Interviewer: How does a small helical binder cover a patch of oily side chains while accommodating the charged ones all around it? That is the problem posed by this site on an LpdD-like chaperone-like domain-containing protein.

The target sequence is: MSTKVFEVTKAGYSIKAEVTIIGKDLLIALTGGDTPHIGTITWLGKDASSDTTRFPSHHGRFHKDDVLSEVLLKQINPVLPGTCVITAGVHVNGITKEQITASFEMTEELGKDMAAWLATRDFSTEEPRYEHYHKTYQD

The starting minibinder is: NSEDDDDPEYLEMAVTVFVYAERKGSDVALDALLGLRLTARLRRRVVESVRENSPELLRGSVYFERLQARIREVEAEEAQ

Computed backbone of the complex, before any changes:
């Protein structure tokens, strides 16, 4: 199991992406600001669309966490080796418009770095063995 | 969510991501905005805000055309 941390700082705060590879699948925690948390969870749906839900303790009036997850997902989607789950919790007290803009810049940069890192890895040996035991190799 | 329609902070976020996408030329940011589960009403308010505050961003804008197409899609979905 492999874990990598990416971090970018702009406009006086940071956003961190921690990615854990499980087989061909990704768990990603997107956190930042004054109060990192888990506010939303986003995952790939059946039809290649994303789905999101909010946790009960989430502060519902400020929904930018799901936007950041969607930006990250769109950025890494071309190199996804399997499914992907993203938790997001970025909170800046008294956030300014410049800091909101910076959150998109930082998330795109995190996504580019993560995509480049994923592209260097070989996932061909991470398939479940039981899925292959029905395939018969002939000559 | 219909409660987001009356949330000025969520409107500001939606406007900000569109403006960012347009100025940066970011397909990723625009695709993220279009993929969110926003009502047609909130998306129309984004258009209204950009027309009011930064109308130059809409002139000849492929991103604006895509946003308008998305509004029509969502309107059709909401009517069903």
């Amino acid at each position: 199991m492999s874990t990598k941390v990416f971090e970018v700082t702009k406009a006086g705060y940071s956003i961190k992406a921690e990615v854990t590879i499980i087989g061909k699948d990704l768990l990603i925690a997107l956190t930042g600001g004054d109060t990192p948390h888990i506010g939303t969870i986003t995952w790939l749906g059946k039809d290649a669309s994303s789905d999101t839900t909010r946790f009960p303790s989430h502060h519902g009036r400020f929904h930018k966490d799901d936007v950041l997850s969607e930006v990250l997902l769109k950025q890494i989607n071309p190199v996804l080796p399997g499914t992907c789950v993203i938790t997001a919790g970025v909170h800046v007290n008294g956030i300014t418009k410049e800091q909101i803009t910076a959150s998109f810049e930082m998330t795109e940069e995190l996504g580019k770095d993560m995509a480049a890192w994923l592209a260097t890895r070989d996932f061909s040996t991470e398939e479940p063995r039981y899925e292959h035991y029905h395939k018969t190799y002939q000559d | 969510n219909s409660e987001d329609d009356d949330d000025p902070e969520y409107l500001e976020m939606a406007v900000t991501v569109f403006v960012y996408a347009e100025r940066k030329g970011s397909d990723v940011a625009l695709d993220a905005l279009l993929g969110l589960r926003l009502t047609a009403r909130l998306r129309r308010r984004v258009v209204e805000s950009v027309r009011e505050n930064s109308p130059e961003l809409l002139r000849g804008s492929v991103y604006f055309e895509r946003l308008q197409a998305r509004i029509r899609e969502v309107e059709a979905e909401e009517a069903q």

Designer: The structures and outcomes here are a model's predictions, plausible but never measured.

Interviewer: The first step is Y10D, in the binder's second helix, where tyrosine rests against the target's H63. Does it weaken binding?

Designer: Yes, it is predicted to. Aspartate touches the target's F62 instead, and binder M13 and T16 lose some packing. A short acid probably cannot replace the ring's broad surface.

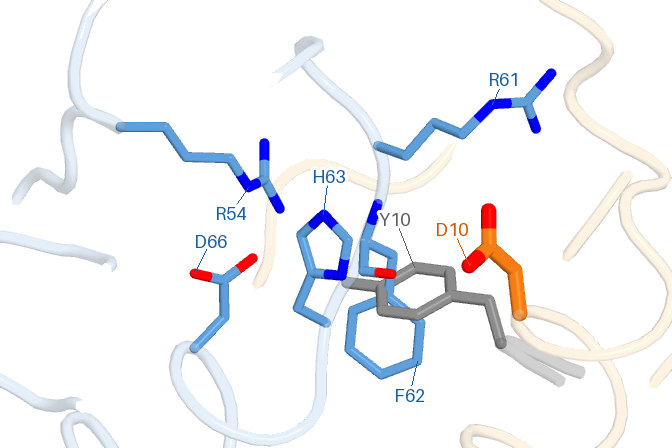
Y10D near target F62 and H63, with the old side chain gray, the new one orange and target residues blue. Dashes in these pictures mark polar contacts in a single prediction; the discussion ignores those that don't recur across predictions.

Interviewer: Can I order G35S with S49T without worrying about losing binding? G35, in helix 3, grazes the target's E70; binder S49 has no steady contact.

Designer: Yes, predicted binding improves, and this becomes the current lead. S35 hydrogen-bonds to the target's K74, while T49 stays uninvolved. The added hydroxyl is a plausible cause, though neither change appears alone.

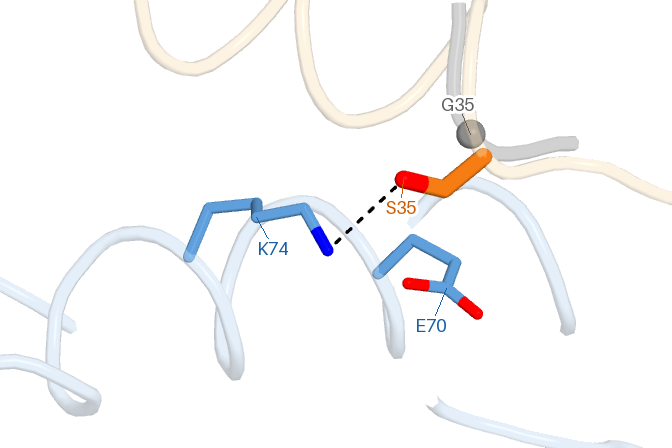
G35S with target E70 and K74.

Interviewer: Suppose someone swapped in M13A, trimming a helix 2 methionine that lies against target K64, V67 and F104. An upgrade?

Designer: No, more of a wash in the model, so the lead stays. Alanine keeps only K64. The contacts don't explain why losing that hydrophobic packing costs so little.

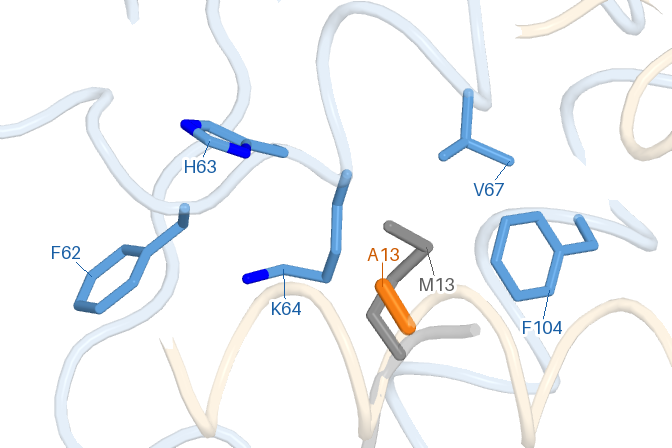
M13A with target K64, V67 and F104.

Interviewer: A32, in helix 3, sits against target E70 and V71. Will the target be bound less tightly after A32L?

Designer: Yes, far less tightly, by prediction, and the model finds no convincing placement for the binder. Leucine's branched bulk may fit poorly where the helices approach closely.

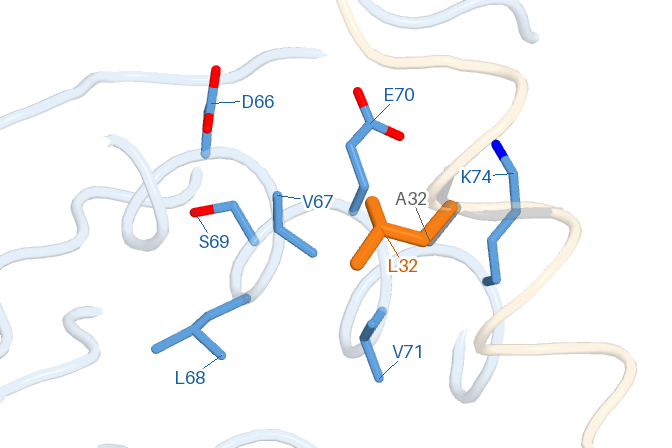
A32L laid onto the earlier design's pose, with target E70 and V71.

Interviewer: Would a variant with E12P and A29E outcompete the current lead? E12 leans on the target's I100, and A29 brushes its V71 and E108.

Designer: No, it is expected to lose badly, with no reliable bound arrangement. Proline could disrupt helix 2, or the new glutamate could repel E108; the pairing hides which matters.

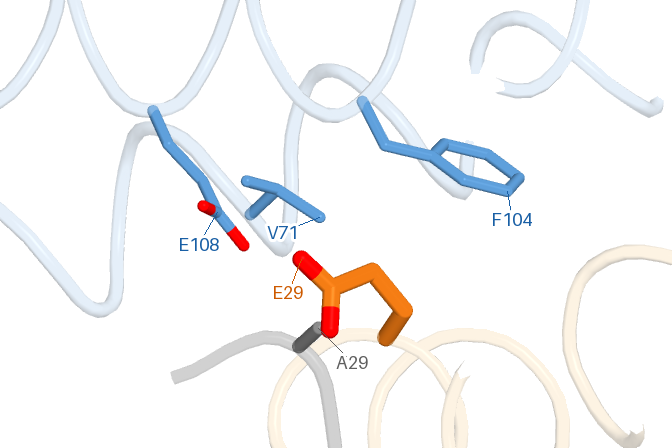
A29E with target V71, F104 and E108.

Interviewer: In the current lead, Y10 touches target H63 and hydrogen-bonds to R54 and D66. The binder's loop residue R37 bonds to the target's S50 backbone and forms a salt bridge with D51. Does Y10K with R37S weaken binding?

Designer: Yes, the model says so. K10 finds no steady partner, and S37 only skims the target's R54. Either loss could matter, but the earlier Y10D result suggests tyrosine is worth keeping.

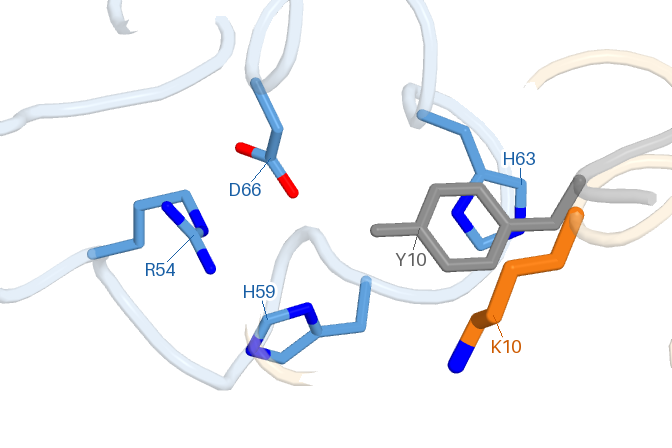
Y10K with target R54, H63 and D66.

Interviewer: K24, in helix 2, now forms a salt bridge with the target's E105. Can I safely order K24R?

Designer: Yes, computed binding holds steady, leaving the lead unchanged. Arginine keeps the bridge and adds packing against E105, so either positive side chain seems adequate.

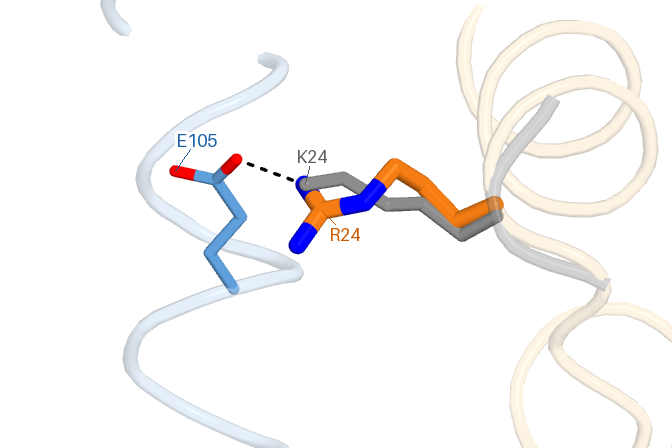
K24R with target E105.

Interviewer: Suppose someone combined V17Y, Y20W and A32Y. V17 contacts target V67 and F104; Y20 lies along F104, E105 and E108, hydrogen-bonding to the last; A32 meets E70 and V71. Is that an upgrade?

Designer: No, a predicted downgrade. Y17 and W20 both reach the target's V71, but position 20 loses its hydrogen bond, as does binder S26 with E108. Y32 touches K74 instead of its old partners. The rings may disturb the fit, though no single change can be blamed.

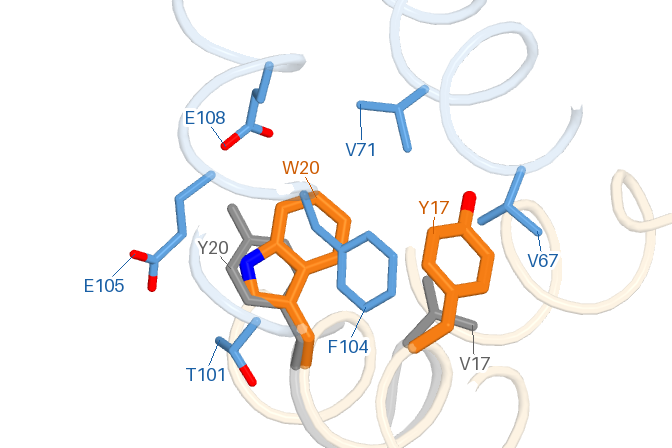
Y20W and V17Y with target V67, V71, F104 and E108.

Interviewer: D27, in helix 3, has no lasting contact with the target. Will binding be less tight after D27S?

Designer: No, about equally tight in the prediction, and the change is not kept. Serine makes no steady contact either, which probably explains the indifference.

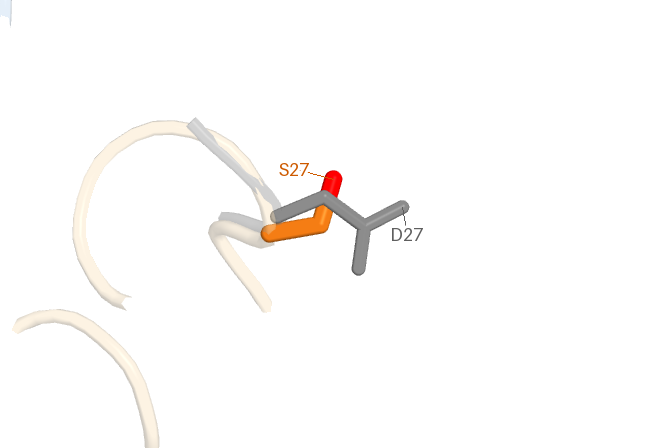
D27S, with no target residue close enough to draw.

Interviewer: Would M13K outcompete the current lead, whose methionine still meets target K64, V67 and F104?

Designer: No, it is predicted to lose heavily, and its position on the target becomes uncertain. Since alanine is tolerated, the likely trouble is placing a positive charge among hydrophobic groups and beside K64.

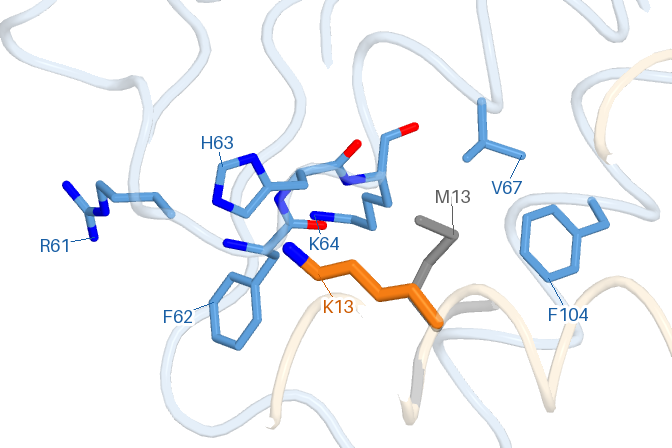
M13K laid onto the earlier design's pose, with target K64, V67 and F104.

Interviewer: E3, in helix 1, has no steady partner, while D31, in helix 3, rests against the target's K74. Does E3K with D31F weaken binding?

Designer: Yes, sharply, in the model. K3 remains unengaged and F31 still touches K74, but binder M13 loses the target's F104. Both changes remove negative charge, which may be unfavorable near the target's lysines and arginines.

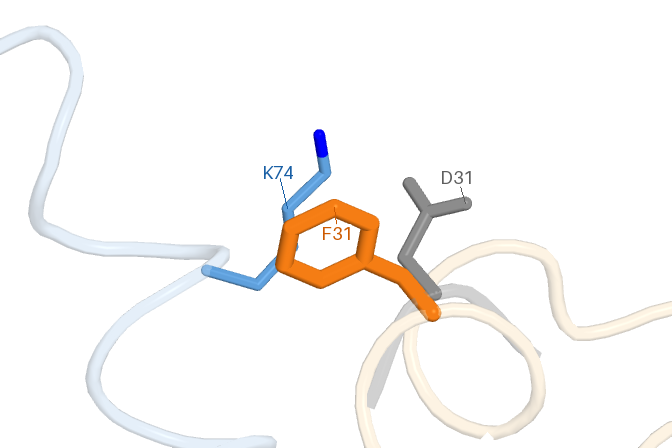
D31F with target K74.

Interviewer: Can I order V17L alone without risking binding? That helix 2 valine touches target V67 and F104.

Designer: Yes, binding is expected to improve, and this is the new lead. Leucine packs against F104 only, while binder Y10 picks up V67 and binder D7 forms a salt bridge with K64. The longer side chain may seat the helix more favorably.

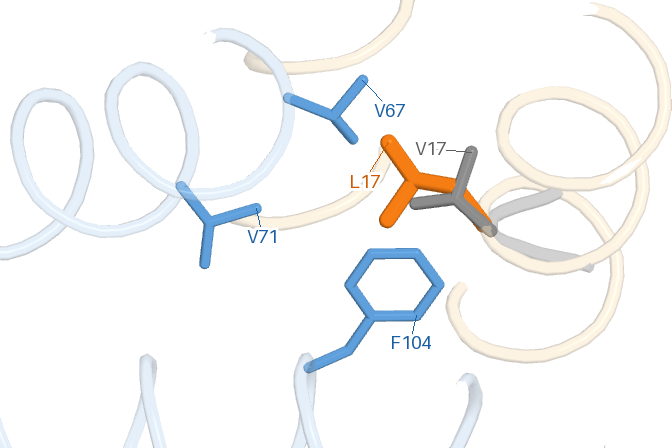
V17L with target V67, V71 and F104.

Interviewer: Suppose someone added E3Q and L17F, replacing the unengaged glutamate and the leucine against the target's F104. Would that be an upgrade?

Designer: No, a large downgrade by prediction. F17 reaches target V67 and V71 as well as F104, yet binder Y10 loses V67. The ring may crowd the interface, although Q3, still without a partner, could contribute through lost charge.

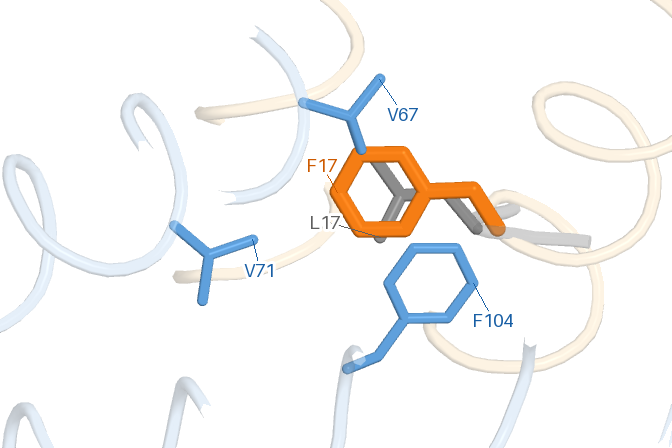
L17F with target V67, V71 and F104.

Interviewer: Next come A14L in helix 2, L30N in helix 3 and R59E in a binder loop. None of the old residues steadily touches the target. Will it be bound less tightly?

Designer: No, more tightly, the model suggests, so the lead takes all three. L14 just brushes the target's V67, and N30 and E59 make no steady contact. Binder M13 gains the target's L68, and V28 gains E108. The benefit may be indirect and cannot be assigned to one change.

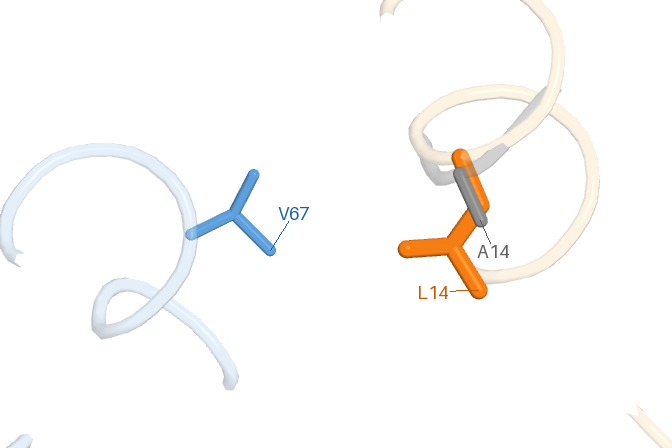
A14L with target V67.

Interviewer: Would R37H outcompete the current lead? The arginine bonds to the target's S50 backbone and pairs with D51.

Designer: Plausibly not; they look evenly matched in the model, so arginine stays. Histidine keeps the backbone hydrogen bond without the salt bridge, suggesting that the bridge is dispensable.

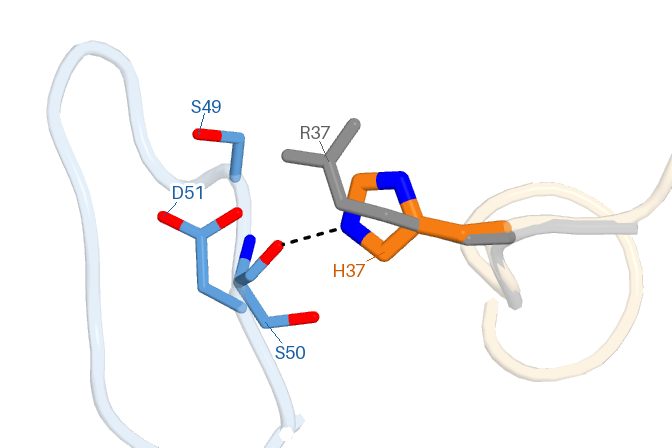
R37H with target S50 and D51.

Interviewer: Does combining T16N, L17Y and R37N weaken binding? T16, in helix 2, nestles against target I100, T101 and F104; L17 meets F104; R37 holds S50 and D51.

Designer: Yes, the predicted drop is large. N16 only grazes target K97, I100 and F104, N37 loses its partners, and Y17 spreads onto V67 and V71. Lost packing, a lost hydrogen bond and crowding could each contribute.

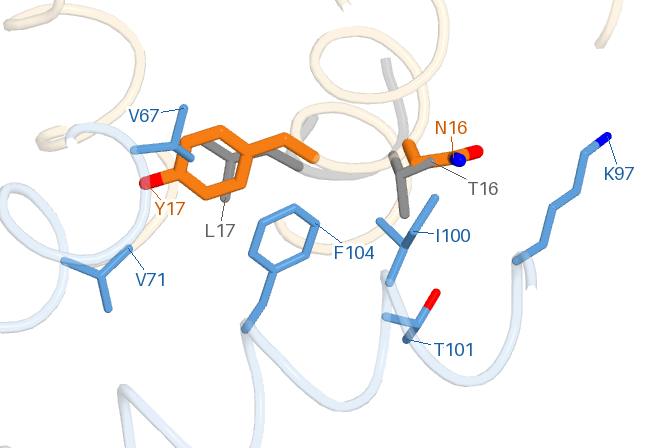
T16N and L17Y with target V67, V71, I100, T101 and F104.

Interviewer: Can I order E3K, D6N and D31P together without losing binding? In helix 1, E3 now hydrogen-bonds to the target's F62 backbone and D6 brushes R61; D31 still touches K74.

Designer: No, computed binding drops. K3 merely skims the target's G60, N6 has no steady contact, and P31 stays against K74. Losing acids near positive target residues may hurt, as may proline in helix 3.

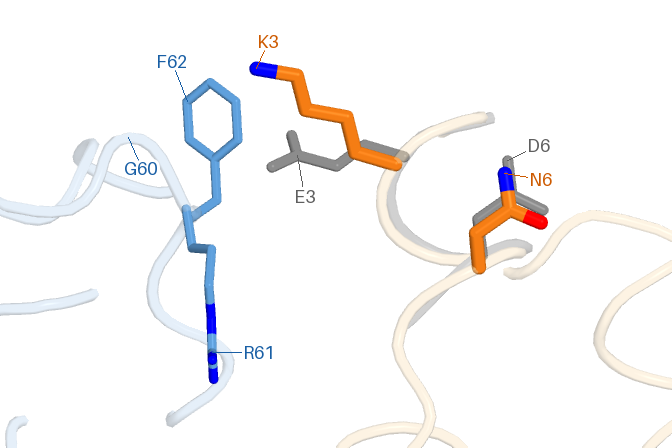
E3K and D6N with target G60, R61 and F62.

Interviewer: Which design comes out best overall?

Designer: The one carrying A14L, V17L, L30N, G35S, S49T and R59E. It is predicted to bind far better than the start, with a confidently modelled interface.

Its sequence is: NSEDDDDPEYLEMLVTLFVYAERKGSDVANDALLSLRLTARLRRRVVETVRENSPELLEGSVYFERLQARIREVEAEEAQ

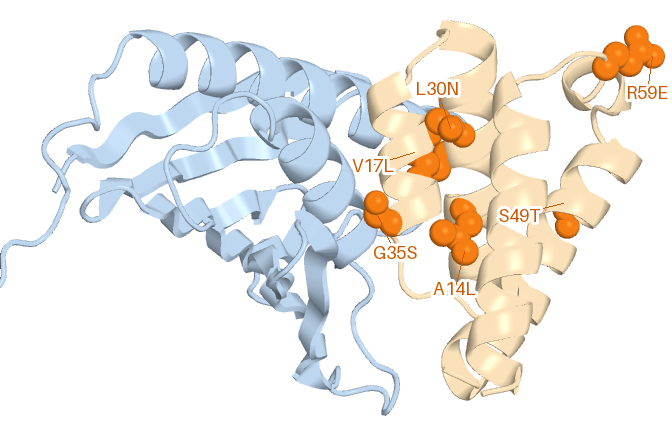
The final complex, with the target pale blue, the binder pale orange and side chains that differ from the start as orange spheres.

Interviewer: What does this target want from a binder?

Designer: The predictions favor moderately sized side chains over its hydrophobic patch of V67, L68, I100 and F104. Binder M13, T16 and L17 cover it, flanked by tyrosines at 10 and 20 that both pack and hydrogen-bond. Position 13 tolerates alanine, 17 does best with leucine, and 32 does best staying small against the target's E70 and V71.

Around the rim, they favor complementary polar groups: binder D4 and D7 near target R54 and K64, a positive residue at 24 for E105, serines at 26 and 35 for E108 and K74, and arginine or histidine at 37 for the S50 backbone.

They disfavor aspartate at 10, lysine at 13 and leucine at 32. Rings at 17, helix prolines and removing the acids at 3 and 31 also look risky, though those appear only alongside other changes.